A binder for this bacterial hemerythrin-like domain-containing protein faces two kinds of chemistry on one mostly helical surface. The target's F56, W135, L136, F143 and F144 offer oily side chains to bury, while its D14, E44 and D48 carry negative charges that are costly to take out of water without a partner. All structures and binding effects described here are computational predictions, not measurements.

The target sequence: MAIIWTQDLNTGIDIIDKQHVQIVDYINQLDGERDRKAIGSILENLIDYTLSHFSFEESLAEDAGYKLLNPHKKVHEMFIQKVNEYKHRFDSGEEVADEIEKLLTSWLVNHIKRDDADYAPTVKAHLSGQNKGGWLARSLKKFFG

The starting design, a helical minibinder of 84 residues: QRESYRKMKRMLNFLKFFLLFLAYELLRAMARRRRRRDDDDDDDDDDDDASADDDVARAAAQYRIALAMYLRYKRRFMRRLRAQ

Co-folded model of the target and the binder:
Amino acid sequence: MAIIWTQDLNTGIDIIDKQHVQIVDYINQLDGERDRKAIGSILENLIDYTLSHFSFEESLAEDAGYKLLNPHKKVHEMFIQKVNEYKHRFDSGEEVADEIEKLLTSWLVNHIKRDDADYAPTVKAHLSGQNKGGWLARSLKKFFG
Amino acid sequence: QRESYRKMKRMLNFLKFFLLFLAYELLRAMARRRRRRDDDDDDDDDDDDASADDDVARAAAQYRIALAMYLRYKRRFMRRLRAQ
């Protein structure tokens, strides 16, 4: 069943909300899809996008000084572990697309409403502040070290 | 080999996210400068006006750096895609 975007999924952080909408779009592409090549491509794109999203989200929350960052990272790690288990089952030939779609739908909606909503006030307050230059320098170091 | 390609794809996504974030920051800096210019009162502080122009210049420079990095990395990624 496709995810319907609702206002209560918006964190109020434009870039994060756009990323969440894109993840929802990947999940909805699985709905009713039966071609294994298409399913594999959707899963690969979804996994890679979500890992990039988690990295960006964690970097932003870290820069904002979010105090529960480490527990939040653990939630991301456990989810990725579960998704990787499903990807392995899929690569082994198992028909798991409907099961994966249900897992992703339930997990993502709950994660956004609970865990992402928790950091949102801290990040929004930080983005309203005027001194963000250190985050740019740190992010550039990560890529070019 | 496949894992290296996937890692590059994820880094490209991250750079795109970072680039979009800096675009938003630039737009915010420009909006703040516009409001100060539109606020034409007797409380005209030259230091405040110079600071707003500096903020826009800084945000624009950061965006240009991120854009160059993104385009460079994207070209590398597309070369790997063709070799696939």
């Amino acid at each position: 069943m496709a995810i319907i975007w609702t206002q209560d999924l918006n964190t109020g952080i434009d870039i994060i909300d756009k990323q969440h909408v894109q993840i929802v779009d990947y999940i909805n592409q699985l709905d009713g899809e039966r071609d294994r090549k298409a399913i594999g491509s959707i899963l690969e794109n979804l996994i890679d996008y979500t890992l990039s999203h988690f990295s960006f989200e964690e970097s932003l929350a870290e820069d904002a000084g979010y105090k529960l960052l480490n527990p939040h990272k653990k939630v991301h790690e456990m989810f990725i572990q579960k998704v990787n288990e499903y990807k392995h089952r899929f690569d082994s030939g198992e028909e798991v697309a409907d099961e994966i779609e249900k897992l992703l739908t339930s997990w993502l909606v709950n994660h956004i409403k609970r865990d992402d909503a928790d950091y949102a006030p801290t990040v929004k307050a930080h983005l309203s502040g005027q001194n963000k230059g250190g985050w740019l320098a740190r992010s550039l170091k990560k890529f070019f070290g | 080999q496949r894992e290296s390609y996937r890692k590059m794809k994820r880094m490209l996504n991250f750079l795109k996210f970072f680039l979009l974030f800096l675009a938003y920051e630039l737009l915010r800096a420009m909006a703040r400068r516009r409001r100060r210019r539109d606020d034409d009162d007797d409380d005209d502080d030259d230091d405040d006006d110079a600071s707003a122009d500096d903020d826009v210049a800084r945000a624009a420079a950061q965006y240009r750096i991120a854009l160059a990095m993104y385009l460079r990395y994207k070209r590398r990624f597309m070369r790997r895609l063709r070799a696939q």

Each trial mutates the reference, meaning the best design so far, and is compared with it.

## Trial 1: F14Y

The binder's F14, on its first helix, rests against the target's S55, F56 and F143. F14Y is predicted to strengthen binding, and the variant becomes the reference. Tyrosine keeps the ring and the same neighbours, so the contacts do not explain why the added hydroxyl helps.

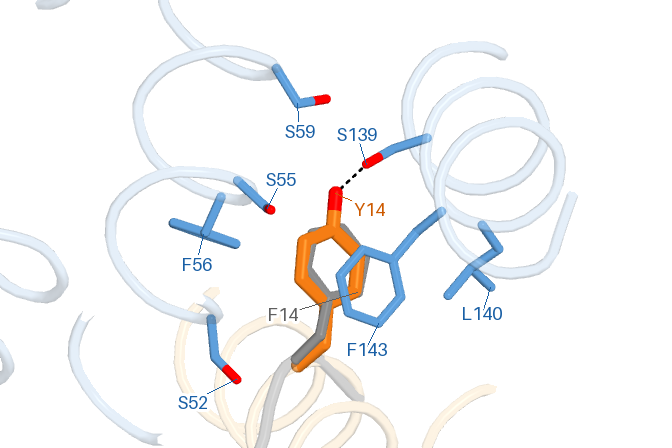
F14Y, with the old side chain gray, the new one orange and target residues, including S55, F56 and F143, blue. Here and below, any dashes link polar atoms that lie close in one sampled model; some don't hold up in repeat predictions, and the text doesn't count them.

## Trial 2: F21R

Farther along that helix, F21 nestles among the target's F56, L127 and W135. By the model's reckoning, F21R is a far weaker binder than the reference. No reliable pose emerges, probably because these hydrophobic neighbours cannot compensate for burying a charge.

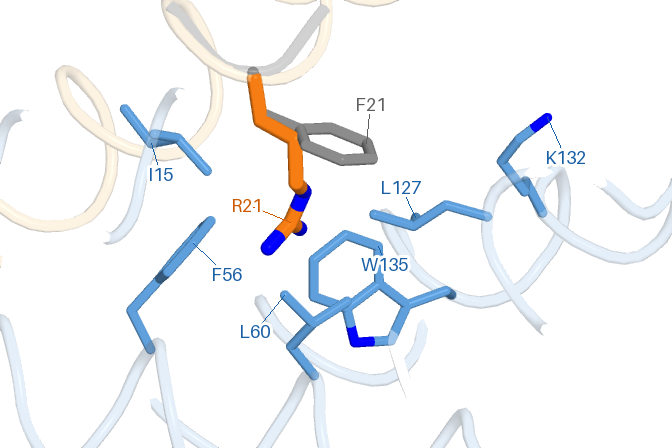
F21R laid onto the earlier pose, near target F56, L127 and W135.

## Trial 3: R10E/L15M/F17Y/R28Y

The binder's R10 and R28 form salt bridges with target D48 and D14, respectively. Its L15 grazes target L140, and its F17 sits among target Q19, Y49, S52, H53 and F56. Together, the mutations are expected to leave the binder far less able to bind. Its placement is uncertain. Removing both arginines is a plausible cause, though no mutation is tested alone.

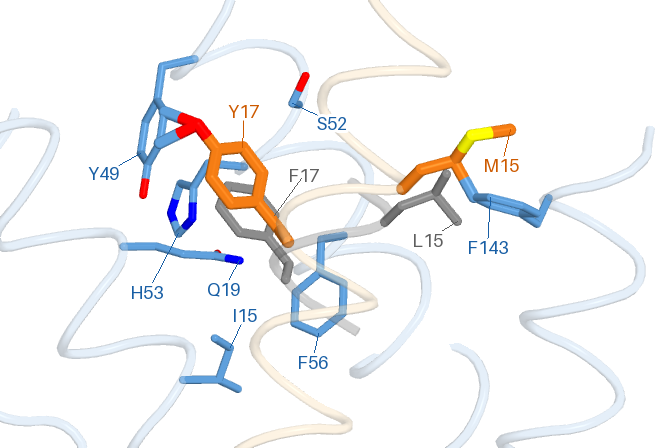
F17Y and L15M, with target Y49, H53, F56 and F143.

## Trial 4: R10I

Besides pairing with target D48, the binder's R10 leans on target L51 and makes a backbone hydrogen bond with S52. The R10I variant's affinity is estimated to be far lower than the reference's. Isoleucine preserves the packing and hydrogen bond, but the salt bridge goes, as do those from binder R6 and K9 to target E44. Charge pairing seems important on this acidic patch.

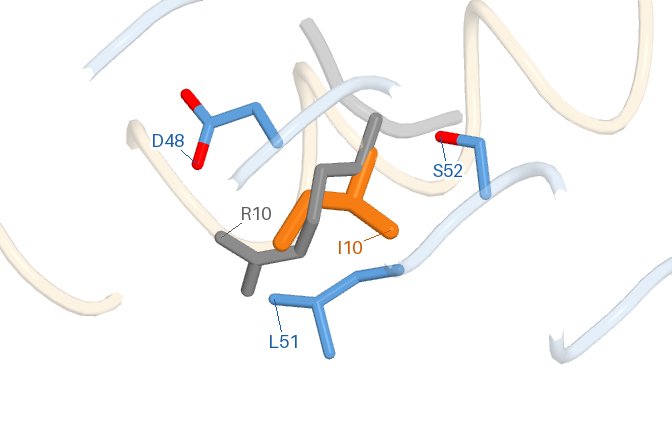
R10I beside target D48, L51 and S52.

## Trial 5: Y14R

The binder's Y14 lies against target S55, F56 and F143. Y14R is predicted to bind much worse. The model cannot place the variant with confidence, which suggests that a flexible, charged chain is a poor substitute for a ring beside two phenylalanines.

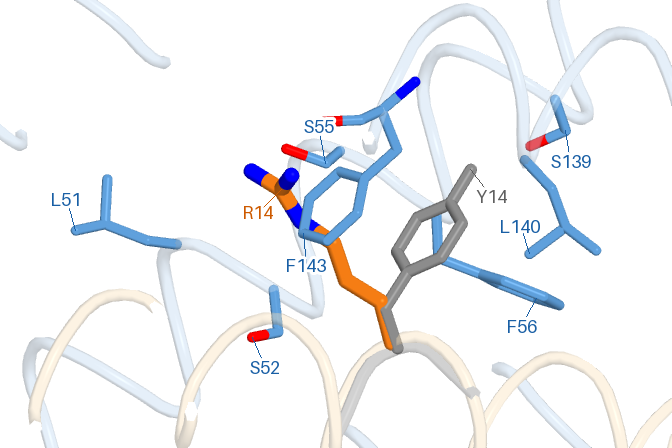
Y14R laid onto the earlier pose, near target S55, F56 and F143.

## Trial 6: F17I

The binder's F17 touches target Q19, Y49, S52, H53 and F56. With F17I built in, the target is expected to find the binder a looser partner. Isoleucine keeps all those neighbours except H53. Elsewhere, binder N13 gains target Y49, while binder R28 loses its salt bridge to target D14. The shorter, branched side chain may lack the reach to fill this pocket.

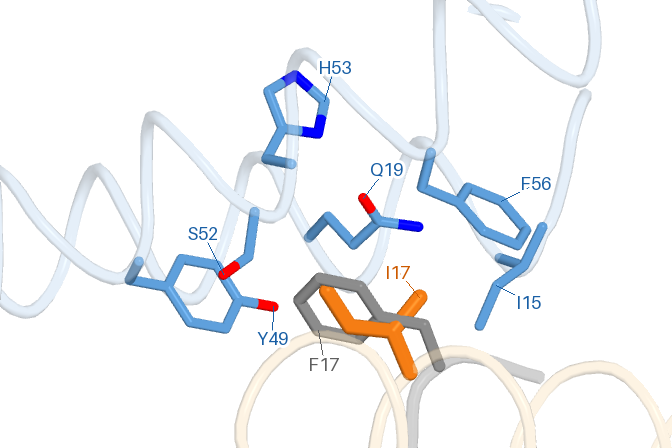
F17I among target Q19, Y49, H53 and F56.

## Trial 7: R10K/M11I/F17T/L22W

On the binder's first helix, R10 pairs with target D48, M11 meets target F143, F17 fills the pocket by target H53, and L22 brushes target L136. The combination sharply weakens predicted binding and yields no trustworthy pose. Threonine may share isoleucine's lack of reach at position 17, but the other mutations could also contribute.

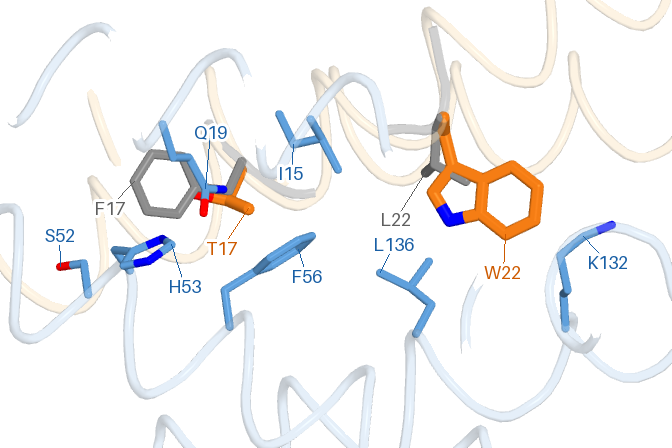
F17T and L22W laid onto the earlier pose, with target H53, F56 and L136.

## Trial 8: M11Q

The binder's M11 rests on target F143. The model rates M11Q a stronger binder, and it becomes the reference. Glutamine touches both F143 and F144 of the target, perhaps lying across the rings while its amide stays within reach of water.

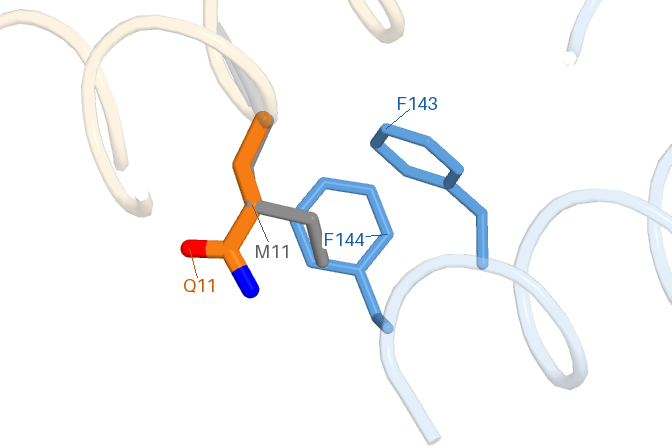
M11Q beside target F143 and F144.

## Trial 9: K9R/F17M/E25L/Q62D

Binder K9 pairs with target E44 and D48, and binder E25 with target K132. The binder's F17 occupies its pocket, while Q62, on the second helix, skims target K132 and G133. The variant is expected to be about as able to bind as the reference, and is not kept.

In the binder, R9 retains the salt bridges and M17 all the pocket contacts. Its D62 meets target L136, but L25 has no steady partner and L20 loses its packing. Gains and losses may cancel.

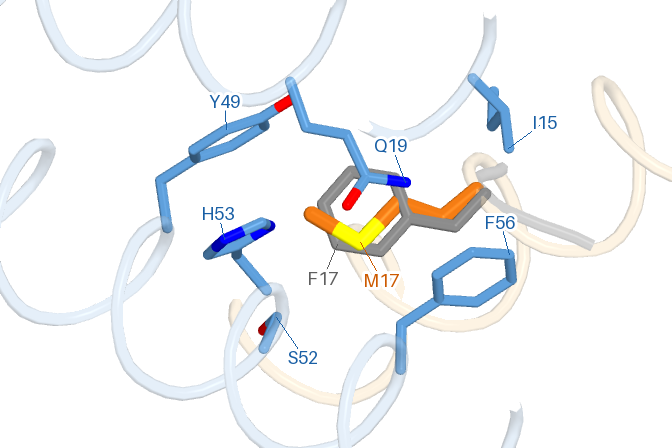
F17M among target Q19, Y49, H53 and F56.

## Trial 10: F17M/F18V/Y24L/D55E

Next to the binder's pocket residue F17, its F18 covers target F56, W135, L136, S139 and L140. Binder Y24 lies on target D14 and I15, while D55, on the binder's second helix, has no lasting contact. Estimated affinity is higher than the reference's, and all four mutations carry forward.

Binder M17 keeps the pocket contacts, V18 retains target F56 and W135, L24 only grazes its old neighbours, and E55 reaches target Q130. Binder Y14, F21 and Q62 gain target S52, L60 and L136, respectively. Smaller side chains may let the helices settle differently, but no single mutation can take the credit.

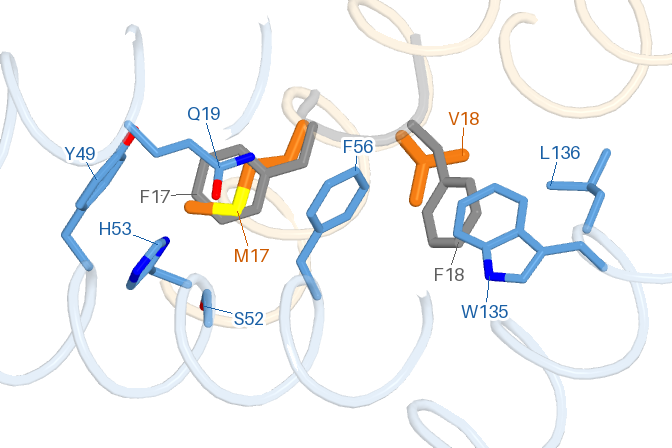
F17M and F18V, with target Y49, H53, F56 and W135.

## Trial 11: M17H/F21L/L27E/A66V

Binder M17 fills the pocket by target H53, and binder F21 touches target I15, F56, L60, L127 and W135. The binder's L27 has no steady partner, and its A66 grazes target L136. In the prediction, this variant binds far worse and has no dependable pose. Altering two well-packed positions at once is a likely, though unproven, cause.

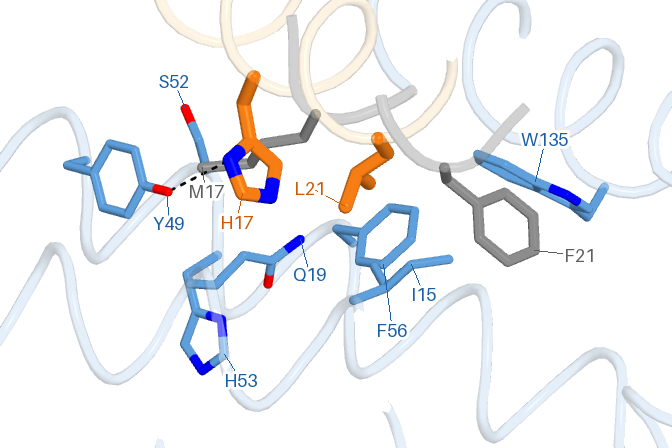
M17H and F21L, with target I15, H53, F56 and W135.

## Trial 12: R2H

Near the binder's N-terminus, R2 makes only glancing contact with target E44. With R2H, the target is predicted to find an essentially unchanged partner, so the reference stays. Histidine rests against E44 and hydrogen-bonds to it, but such a peripheral contact may be worth little.

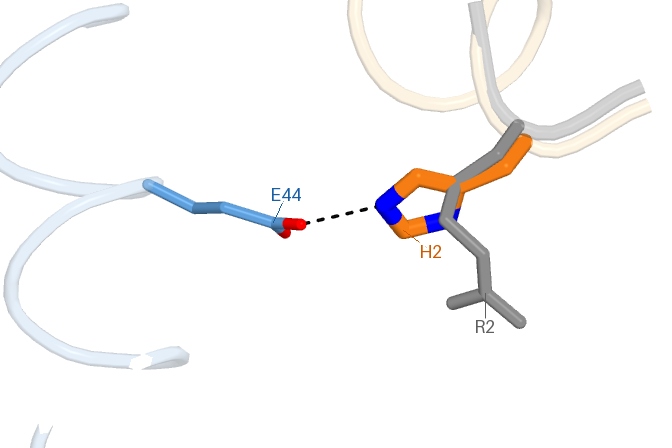
R2H beside target E44.

## Trial 13: L15Y

The binder's L15 sits against target F144. L15Y greatly weakens modelled binding. Tyrosine touches target L140 as well, but the pose shifts, and binder Q11, V18 and F21 lose target F144, W135 and L60, respectively. The larger ring probably wedges the helix out of its seat.

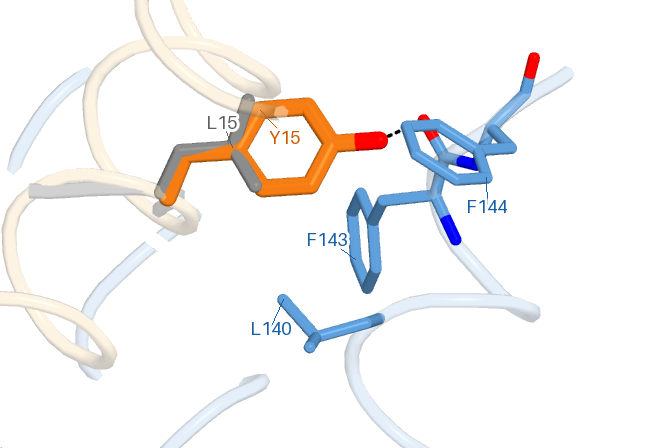
L15Y near target L140, F143 and F144.

## Trial 14: K9D/V18K/L20A/L22I

Binder K9 bonds to target N45 and D48, and binder V18 touches target F56 and W135. The binder's L20 and L22 meet target I15 and L136, respectively. By the model's estimate, this is a weaker binder than the reference.

It adopts a different pose, with binder D9 near the like-charged target D25 and binder A20 against target I15, F56 and F143. The binder's K18 and I22 have no steady contacts. Reversing one charge and adding another at an oily position could both disfavor the earlier pose.

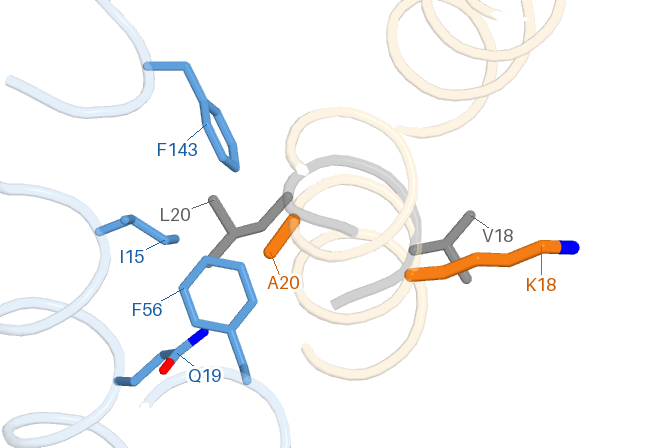
L20A and V18K, with the old binder laid onto the new pose, near target I15, F56 and F143.

## Trial 15: Q11E/Y14F/F21H/D44G

Binder Q11 touches target F144, and binder Y14 now hydrogen-bonds to target S139 alongside its ring contacts. The binder's F21 sits in the hydrophobic cluster around target W135, while its loop residue D44 has no stable contact. The variant is expected to be far less able to bind, and its pose is unresolved. Undoing F14Y and making position 21 more polar may both contribute.

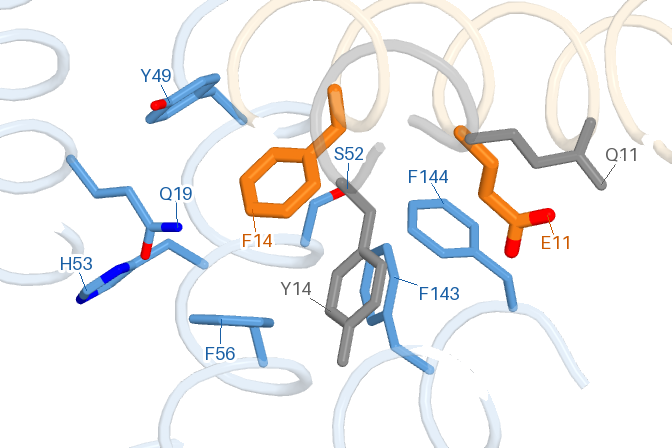
Y14F and Q11E, with target S52, F56, F143 and F144.

## Trial 16: Y5I/K9R/E25L/R28D

Binder K9 and R28 pair with target D48 and D14, respectively. The binder's E25 brushes target L127, and its Y5 has no steady partner. Estimated affinity is close to that of the reference, which stays. Binder R9 adds a salt bridge to target E44 and binder L25 meets target K132, while I5 and D28 make no lasting contact. One new salt bridge may offset the lost one.

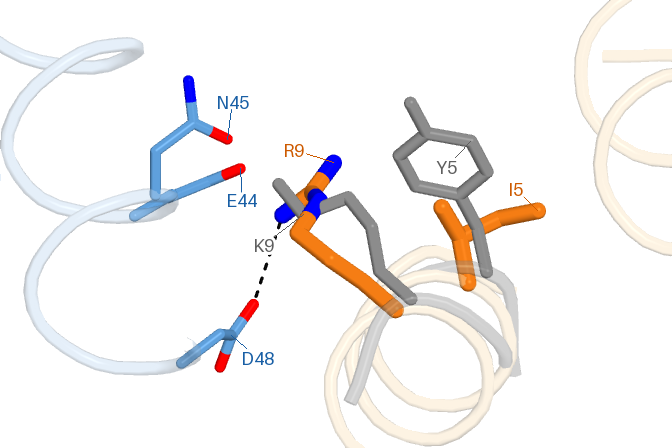
K9R and Y5I, with target E44, N45 and D48.

## Trial 17: R58T

On the binder's second helix, R58 just reaches target Q130 and K132. R58T is predicted to bind about as well and is not kept. Threonine makes no steady contact, suggesting that the arginine contributes little.

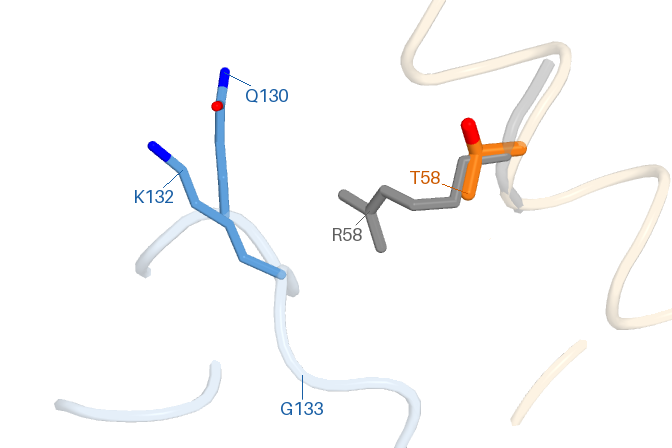
R58T near target Q130, K132 and G133.

## Trial 18: K9R

The binder's K9 hydrogen-bonds to target N45 and pairs with D48. Given K9R alone, the target is expected to hold the binder about as tightly, and the reference stands. Arginine adds a salt bridge to target E44, while binder R28 loses its own to target D14. Either positive side chain seems to serve.

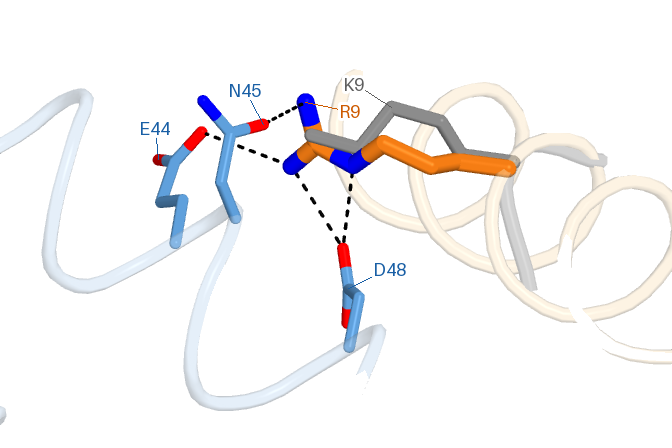
K9R beside target E44, N45 and D48.

## What this target wants

The best design comes from trial 10 and carries M11Q/F14Y/F17M/F18V/Y24L/D55E. It is predicted to bind far better than the start, with a confidently modelled interface.

Its sequence: QRESYRKMKRQLNYLKMVLLFLALELLRAMARRRRRRDDDDDDDDDDDDASADDEVARAAAQYRIALAMYLRYKRRFMRRLRAQ

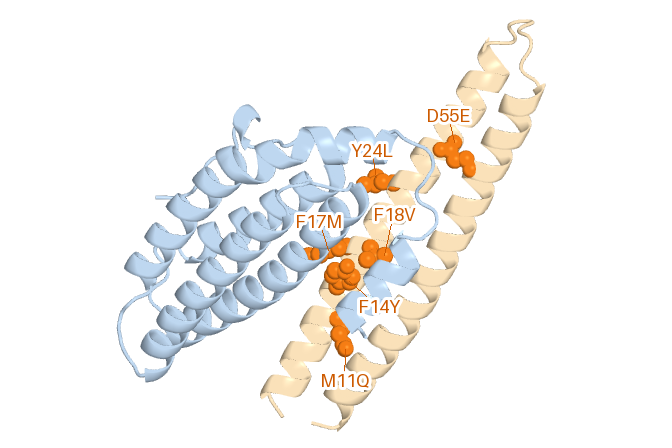
The final complex, with the target pale blue, the binder pale orange and side chains that differ from the start as orange spheres.

The predictions favor a first helix anchored by binder positions 14, 17 and 21. Position 14 suits an aromatic ring against target F56 and F143, with tyrosine ahead of phenylalanine. Position 17 suits a hydrophobic side chain that reaches target H53, as methionine and phenylalanine do. Position 21 suits phenylalanine among target F56, L127 and W135.

Around that core, the predictions favor arginine at binder position 10 and lysine or arginine at 9, facing the target's acidic patch around D48. Glutamine at 11 and leucine at 15 fit against target F144. Smaller hydrophobic residues work at 18 and 24, at least in combination, and the second helix adds contacts with target Q130, L136, L140 and F144. Binder positions 2 and 58 tolerate the substitutions tried.

The changes to avoid, by these predictions, are arginine at binder position 14 or 21, a short branched residue at 17, a bulky ring at 15, and loss of the salt bridge at 10. A new contact is a poor trade if it unseats the rest of the helix.